The target is a protein known as antenna protein. The site spans helices, strands and loops, mixing charged, polar and hydrophobic side chains.

Target sequence: MRKIEKQMCQAIQSNIDWKSANTSVHFDPESGVSIVRLHGNKIAEVSDNDMTIFDGGWQSVTTKSRLNALCDYFCISGEGVFQKDFTWYVRKFVGKINGQDVFKTEDFDNGYIFA

Starting nanobody: QVQLVESGGGLVQPGGSLRLSCVASGFSFSKRYGVYMGWFRQAPGKEREGLSRIDTSGSGSTSYSDSVKGRFTISRDNAKNTVYLQMNSLKPEDTAVYYCARVFSGSLDPDDVAYWGQGTQVTVSS

Modelled complex:
Amino acid sequence: MRKIEKQMCQAIQSNIDWKSANTSVHFDPESGVSIVRLHGNKIAEVSDNDMTIFDGGWQSVTTKSRLNALCDYFCISGEGVFQKDFTWYVRKFVGKINGQDVFKTEDFDNGYIFA
Amino acid sequence: QVQLVESGGGLVQPGGSLRLSCVASGFSFSKRYGVYMGWFRQAPGKEREGLSRIDTSGSGSTSYSDSVKGRFTISRDNAKNTVYLQMNSLKPEDTAVYYCARVFSGSLDPDDVAYWGQGTQVTVSS
Repeated sequence: MRKIEKQMCQAIQSNIDWKSANTSVHFDPESGVSIVRLHGNKIAEVSDNDMTIFDGGWQSVTTKSRLNALCDYFCISGEGVFQKDFTWYVRKFVGKINGQDVFKTEDFDNGYIFA
Repeated sequence: QVQLVESGGGLVQPGGSLRLSCVASGFSFSKRYGVYMGWFRQAPGKEREGLSRIDTSGSGSTSYSDSVKGRFTISRDNAKNTVYLQMNSLKPEDTAVYYCARVFSGSLDPDDVAYWGQGTQVTVSS
């Protein structure tokens, strides 16, 4: 995990505003939601109970890196965004079978919710 | 505000056992948070070292450093927002301050710690 992504995650957890280089966090105390922006474009909304993700208008390697750092820190282990044949997908935890964690692949769409 | 509070430290004879507890506040193990929690220690004059970590989500996977594998067991109680370290077969070289931590990416590297606990002293001596 990159230093900027560690700082991003800590800012969200601490409910504070933060900015470094191309990445920012804004905490809205009325809603209790942190807004994450990359190059000024919203890529995530993070609350205590869910996280909503967006590509920010550009499905770049950097956008995917930020989203996967957020998933690693705020989502169930193994959830995230991946690319196959130039298309983005979401890996979503669905439960356990025979003691093993089971995931499904879903289409990525702006506004996808990890809940 | 994130707080991690360790307890259960103390003086114990070589070969003895202790169980450390760490109560977390400011976040929840049992909600949507995937959380890696770890135990670290710092002996006098030494650098802080990672001992064990647990993933509080999913399957609850664990890992251990070679120095404690087979003697120490990490566990969790998500309903109490608590992690534990069961320490068996204690040796004088286990004497240290023990820290609970929330860690990035399940790492045992002290540089990958997001939040440190206050620490609890463990002393193993005759």

Numbering is sequential along each chain, not by an antibody scheme. All structures and binding outcomes here are computed, with no experiment behind them. Each step makes substitutions in the parent, the best binder so far.

## Step 1

What comes of Gly58 to Glu, Ser59 to Lys, Phe104 to Glu and Ser105 to Arg?

Prediction: They are computed to be strongly unfavorable, leaving no reliable pose. Phe104 lay against target Met1, Lys6, Gln10 and Tyr73, packing that a carboxylate would probably replace poorly, though any of the four new charges could contribute.

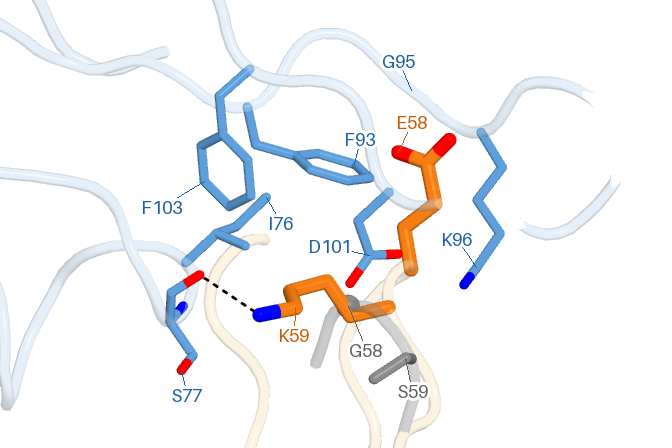
Ser59 to Lys and Gly58 to Glu (old gray, new orange) near target Lys96 and Asp101 (blue). In every panel, a dashed line is a polar contact in that particular model; the description keeps to bonds found in a majority of the models.

## Step 2

How do Arg32 to Trp and Tyr33 to His fare?

Prediction: The pair is predicted to strengthen binding and is carried forward. Position 32 trades a salt bridge with target Glu79 for packing on target Gln13, Asp48 and Phe74, and sheds a possible repulsion from target Lys92. His33 forms a backbone hydrogen bond with target Phe74.

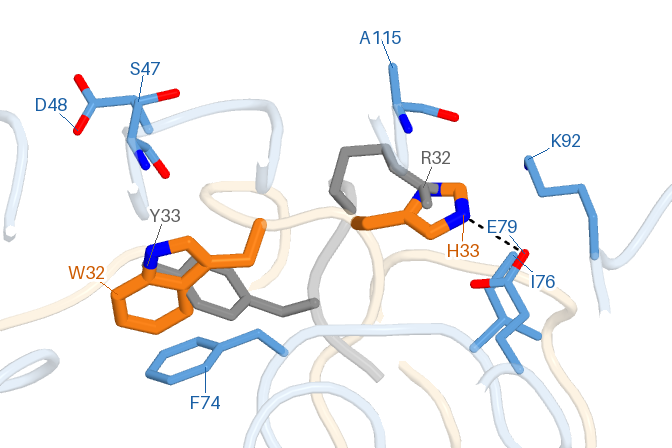
Arg32 to Trp and Tyr33 to His near target Phe74 and Glu79.

## Step 3

What about Ser61 to Asp and Asp111 to Ile?

Prediction: Binding is predicted to weaken. Position 61 still lacks a lasting contact, and 111 keeps its backbone bond to target Lys6. Binder Ser105 loses packing on target Asp72, but the contacts explain little.

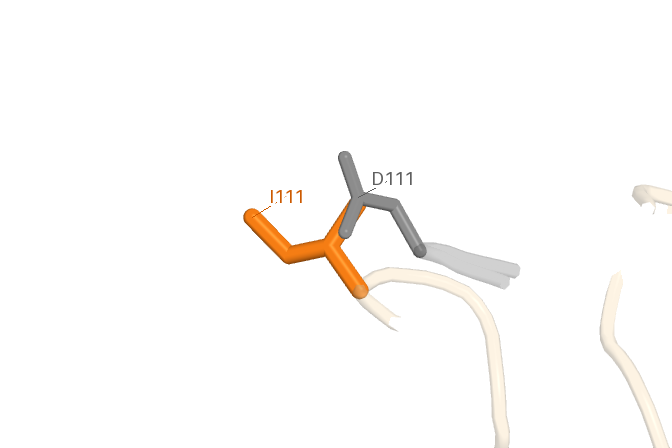
Asp111 to Ile, with no target residue close enough to draw.

## Step 4

What follows Ser59 to Asp and Phe104 to Tyr?

Prediction: This pair is computed to be very unfavorable, and the binder cannot be placed confidently. Asp59 may repel target Asp101, or the added hydroxyl may crowd the ring's seat by target Cys9 and Tyr73.

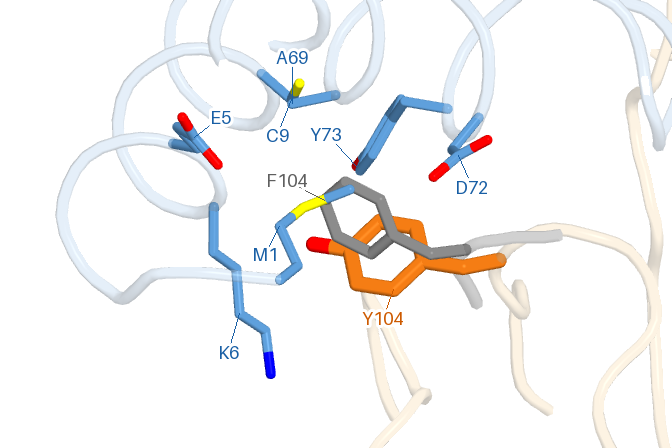
Phe104 to Tyr near target Lys6, Cys9 and Tyr73.

## Step 5

How do His33 to Tyr, Tyr36 to Leu, Gly58 to Ile and Ser105 to Arg compare?

Prediction: Together they are computed to be favorable, giving a new parent. Tyr33 rests on target Cys75, Ile76 and Phe114 and hydrogen-bonds to target Glu79 and Lys92, using both ring and hydroxyl. Ile58 adds hydrophobic contact with target Ile76 and Phe93. Arg105 swaps hydrogen bonds to target Asp72 for a salt bridge, while Leu36 largely releases target Ser77.

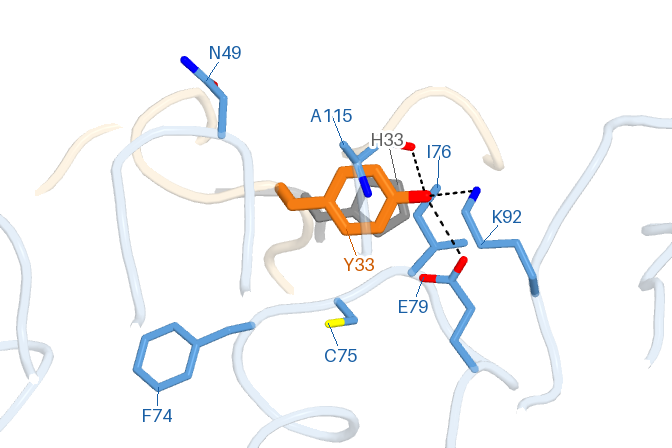
His33 to Tyr near target Ile76, Glu79 and Lys92.

## Step 6

What do Tyr33 to Arg and Asp55 to Leu do?

Prediction: They are predicted to weaken binding sharply, with no dependable pose. The Tyr33 ring is gone, and leucine cannot reproduce Asp55's hydrogen bond to the target Ser77 backbone. Either loss could matter.

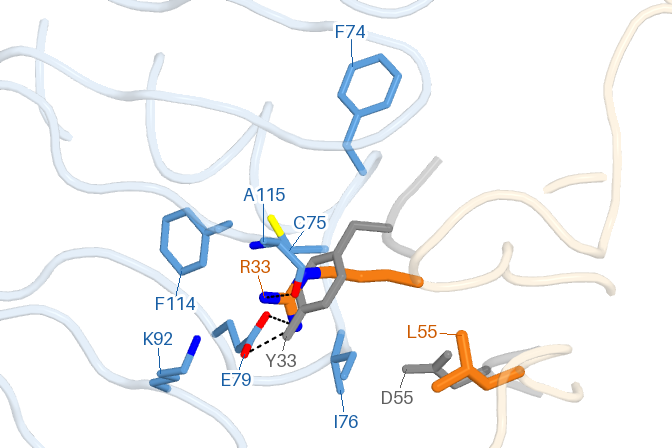
Tyr33 to Arg and Asp55 to Leu near target Ile76 and Glu79.

## Step 7

What about Phe27 to Trp and Arg105 to Asn?

Prediction: Binding is predicted to strengthen, and both join the parent. The larger Trp27 presses on target Gln13, which phenylalanine only grazed. Asn105 exchanges the salt bridge for a backbone bond with target Asp72 and contacts target Ser77. Binder Ser61 also gains hydrogen bonds to target Lys96 and Asp101.

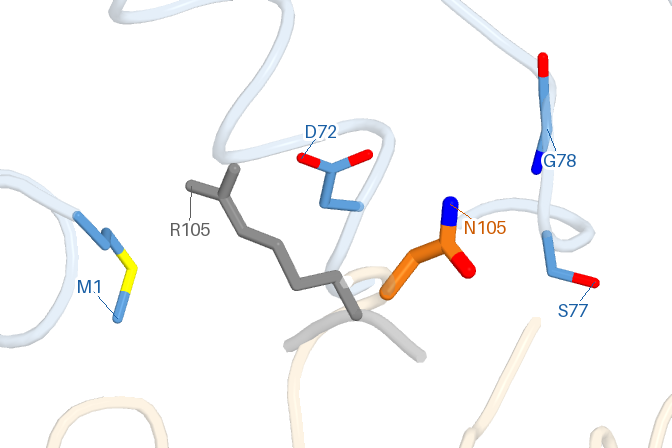
Arg105 to Asn near target Asp72 and Ser77.

## Step 8

What follows Trp32 to Gln, Asp55 to Ser, Arg102 to Phe and Asp111 to Glu?

Prediction: The set is computed to be highly unfavorable, and no convincing complex emerges. It removes side chains that held target Gln13, Tyr73, Phe74 and Ser77, so no single cause stands out.

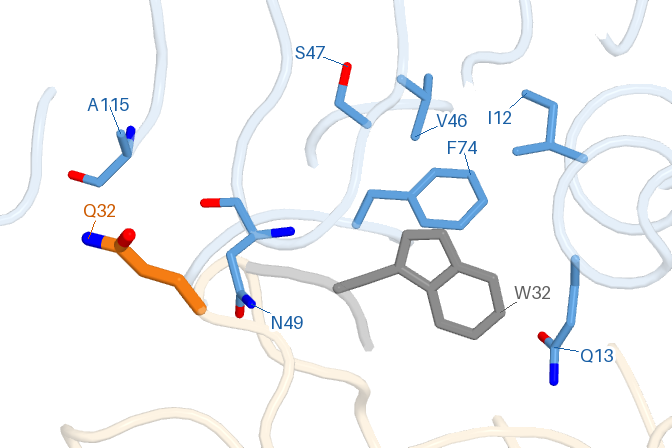
Trp32 to Gln, overlaid on the parent's pose, near target Gln13 and Phe74.

## Step 9

How do Tyr33 to Arg and Val103 to Gly fare?

Prediction: They are computed to be about neutral. Arg33 keeps much of tyrosine's packing and forms a salt bridge with target Glu79, while position 103 stays marginal. This suggests Leu55 was the greater problem in step 6.

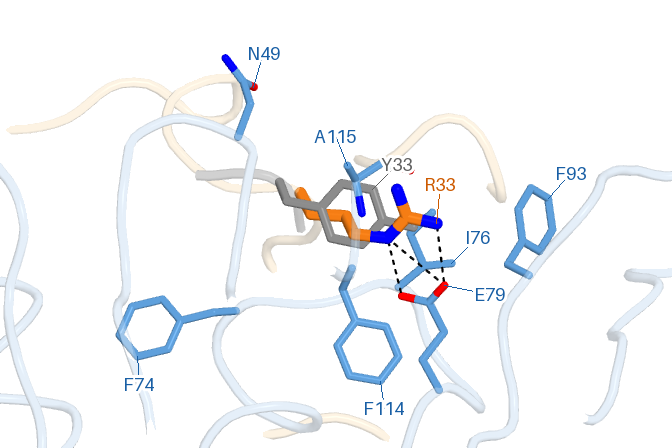
Tyr33 to Arg near target Glu79 and Phe114.

## Step 10

And Tyr33 to Arg with Phe104 to Tyr?

Prediction: Predicted binding is essentially unchanged, so the parent stays. Arg33 again pairs with target Glu79, and Tyr104 retains most ring contacts while bonding to target Gln10. That tolerance casts suspicion on Asp59 in step 4.

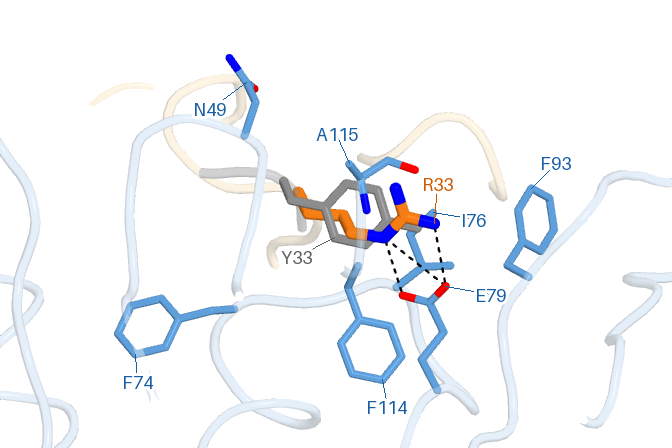
Tyr33 to Arg near target Ile76 and Glu79.

## Step 11

What comes of Ser57 to Tyr and Ser61 to Gln?

Prediction: They are predicted to weaken binding. Tyr57 leaves target Ile76, Gln61 holds target Asp101 but drops Lys96, and binder Ile58 loses target Phe93. Larger side chains may fit this loop poorly.

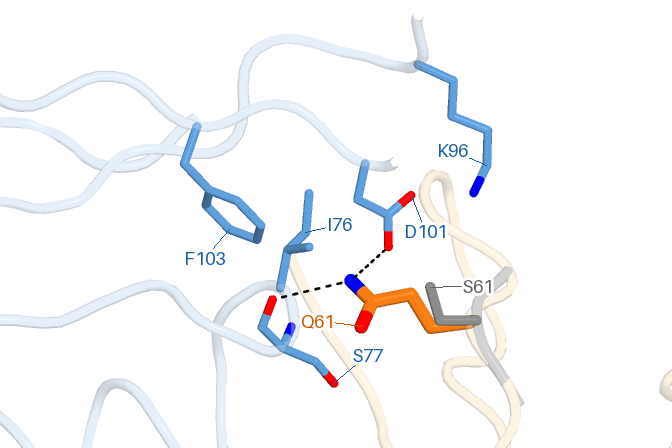
Ser61 to Gln near target Lys96 and Asp101.

## Step 12

What do Asp55 to Leu and Arg102 to Phe do?

Prediction: Binding is predicted to weaken greatly, with no trustworthy pose. Neither hydrophobic side chain can replace the hydrogen bonds from Asp55 to target Ser77 or from Arg102 to target Gln13 and Tyr73, a plausible cause.

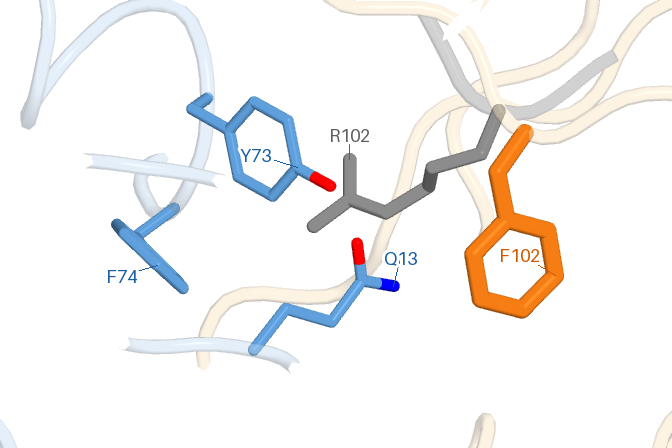
Arg102 to Phe near target Gln13, Tyr73 and Phe74.

## Step 13

How do Tyr33 to Leu, Asp55 to Ser, Phe104 to Tyr and Tyr115 to Glu compare?

Prediction: The combination is computed to be unfavorable. Leu33 still packs but loses the bonds to target Glu79 and Lys92. Ser55 only brushes target Ser77, and Glu115 nearly lets go of target Gln10 and Gln13. Tyr104's new bond to target Gln10 apparently cannot compensate.

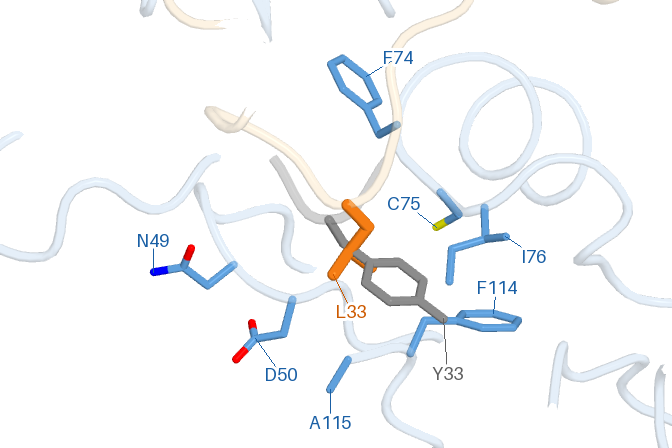
Tyr33 to Leu near target Asn49, Cys75 and Phe114.

## Step 14

What about Gly34 to Ser and Ser57 to Asp?

Prediction: Weaker binding is predicted. Both positions keep their contacts, and Ser34 adds some with target Cys75 and Ile76. Binder Ser59 loses its bond to target Asp101, but the cause remains unclear.

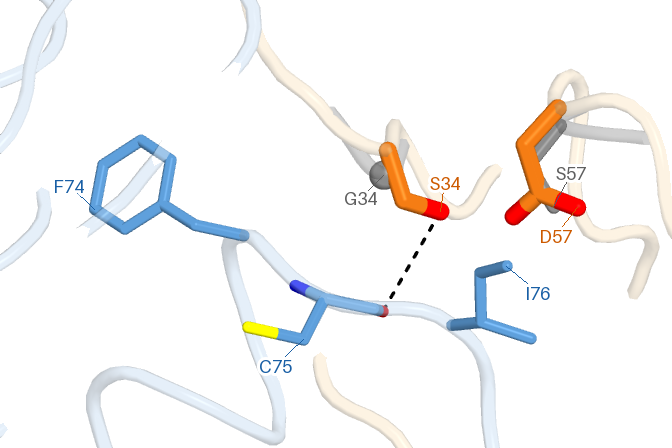
Gly34 to Ser and Ser57 to Asp near target Cys75 and Ile76.

## Step 15

What follows Ser61 to Tyr and Val113 to Trp?

Prediction: These are computed to be strongly unfavorable. Position 61 loses its hydrogen bonds to target Lys96 and Asp101, and 113 its backbone bond to target Lys6. Binder Lys31 also parts from target Asp48, suggesting that the added bulk shifts the binder.

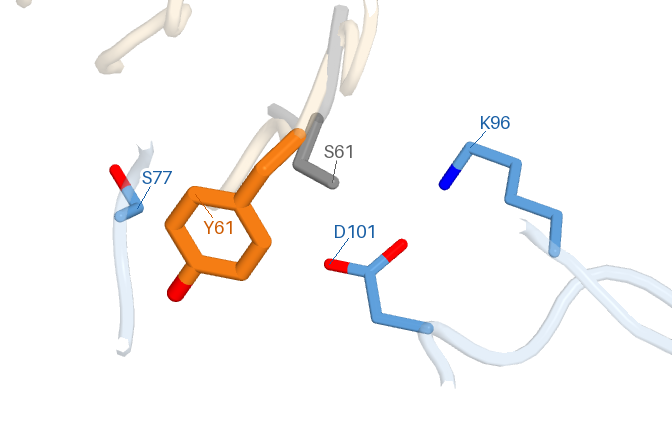
Ser61 to Tyr near target Ser77, Lys96 and Asp101.

## Step 16

And Ser61 to Trp with Ala114 to Asp?

Prediction: A large weakening of binding is predicted. Trp61 leans on target Ser77, abandoning serine's two bonds. Asp114 gains a hydrogen bond to target Tyr73, but burying a charge where alanine packed may be costly.

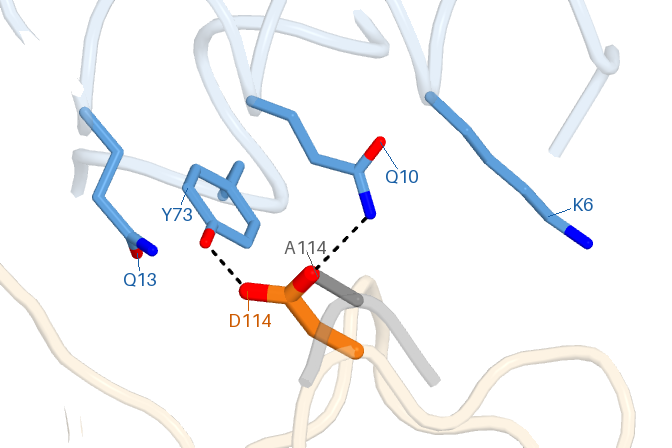
Ala114 to Asp near target Gln10 and Tyr73.

## Step 17

How do Tyr33 to Trp and Ser57 to Asn fare?

Prediction: They are computed to be very unfavorable. Trp33, perhaps too large for tyrosine's niche, moves toward target Asp50 and Met51 and loses target Glu79 and Lys92. Both positions lose target Ile76.

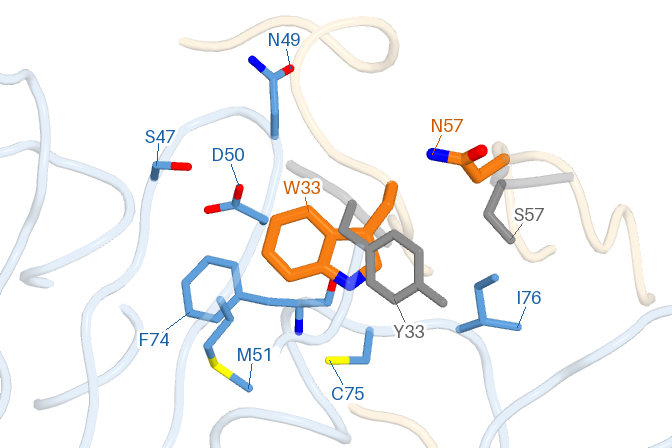
Tyr33 to Trp and Ser57 to Asn near target Asp50 and Ile76.

## Step 18

What comes of Trp32 to Gln and Gly34 to Tyr?

Prediction: The pair is predicted to weaken binding severely. Gln32 only skims target Gln13 and Phe74, where tryptophan packed. Tyr34 reaches target Cys75 and Ile76 but forfeits the backbone bond to target Phe74, possibly through crowding.

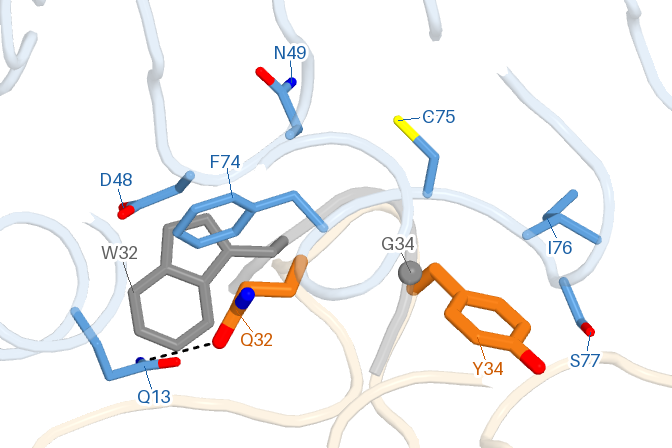
Trp32 to Gln and Gly34 to Tyr near target Gln13 and Phe74.

## What does this target want?

The best design comes from step 7 and is predicted to bind far better than the start. It carries Phe27 to Trp, Arg32 to Trp, Tyr36 to Leu, Gly58 to Ile and Ser105 to Asn.

Final sequence: QVQLVESGGGLVQPGGSLRLSCVASGWSFSKWYGVLMGWFRQAPGKEREGLSRIDTSISGSTSYSDSVKGRFTISRDNAKNTVYLQMNSLKPEDTAVYYCARVFNGSLDPDDVAYWGQGTQVTVSS

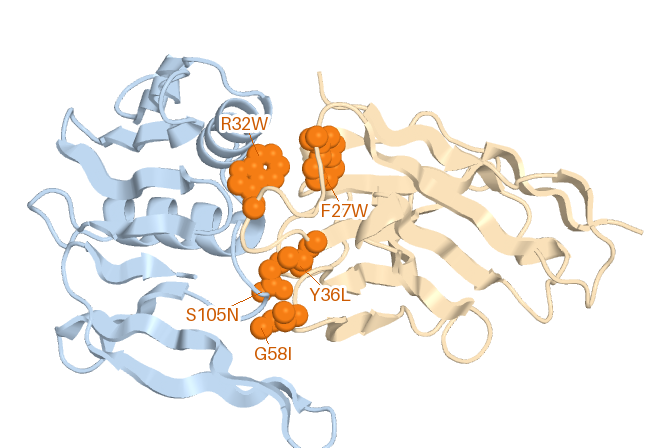
The final complex, with the target pale blue, the binder pale orange and the changed side chains as orange spheres.

Substitutions always came in groups, so individual preferences are inferred. The predictions favor aromatic packing: Trp27, Trp32 and Tyr115 around target Gln13, and Phe or Tyr at 104 against target Tyr73. They favor hydrophobic Ile58 beside target Ile76 and Phe93, and a residue at 33 that both packs and bonds to target Glu79, as Tyr and Arg do.

The favored polar anchors are Asp55 to target Ser77, Ser61 to target Lys96 and Asp101, Arg102 to target Gln13 and Tyr73, and the Asn105 backbone to target Asp72. The predictions argue against hydrophobic replacements at binder positions 55 and 102, larger side chains at 34, 57, 61 and 113, and acidic ones at 59, 104, 114 and 115.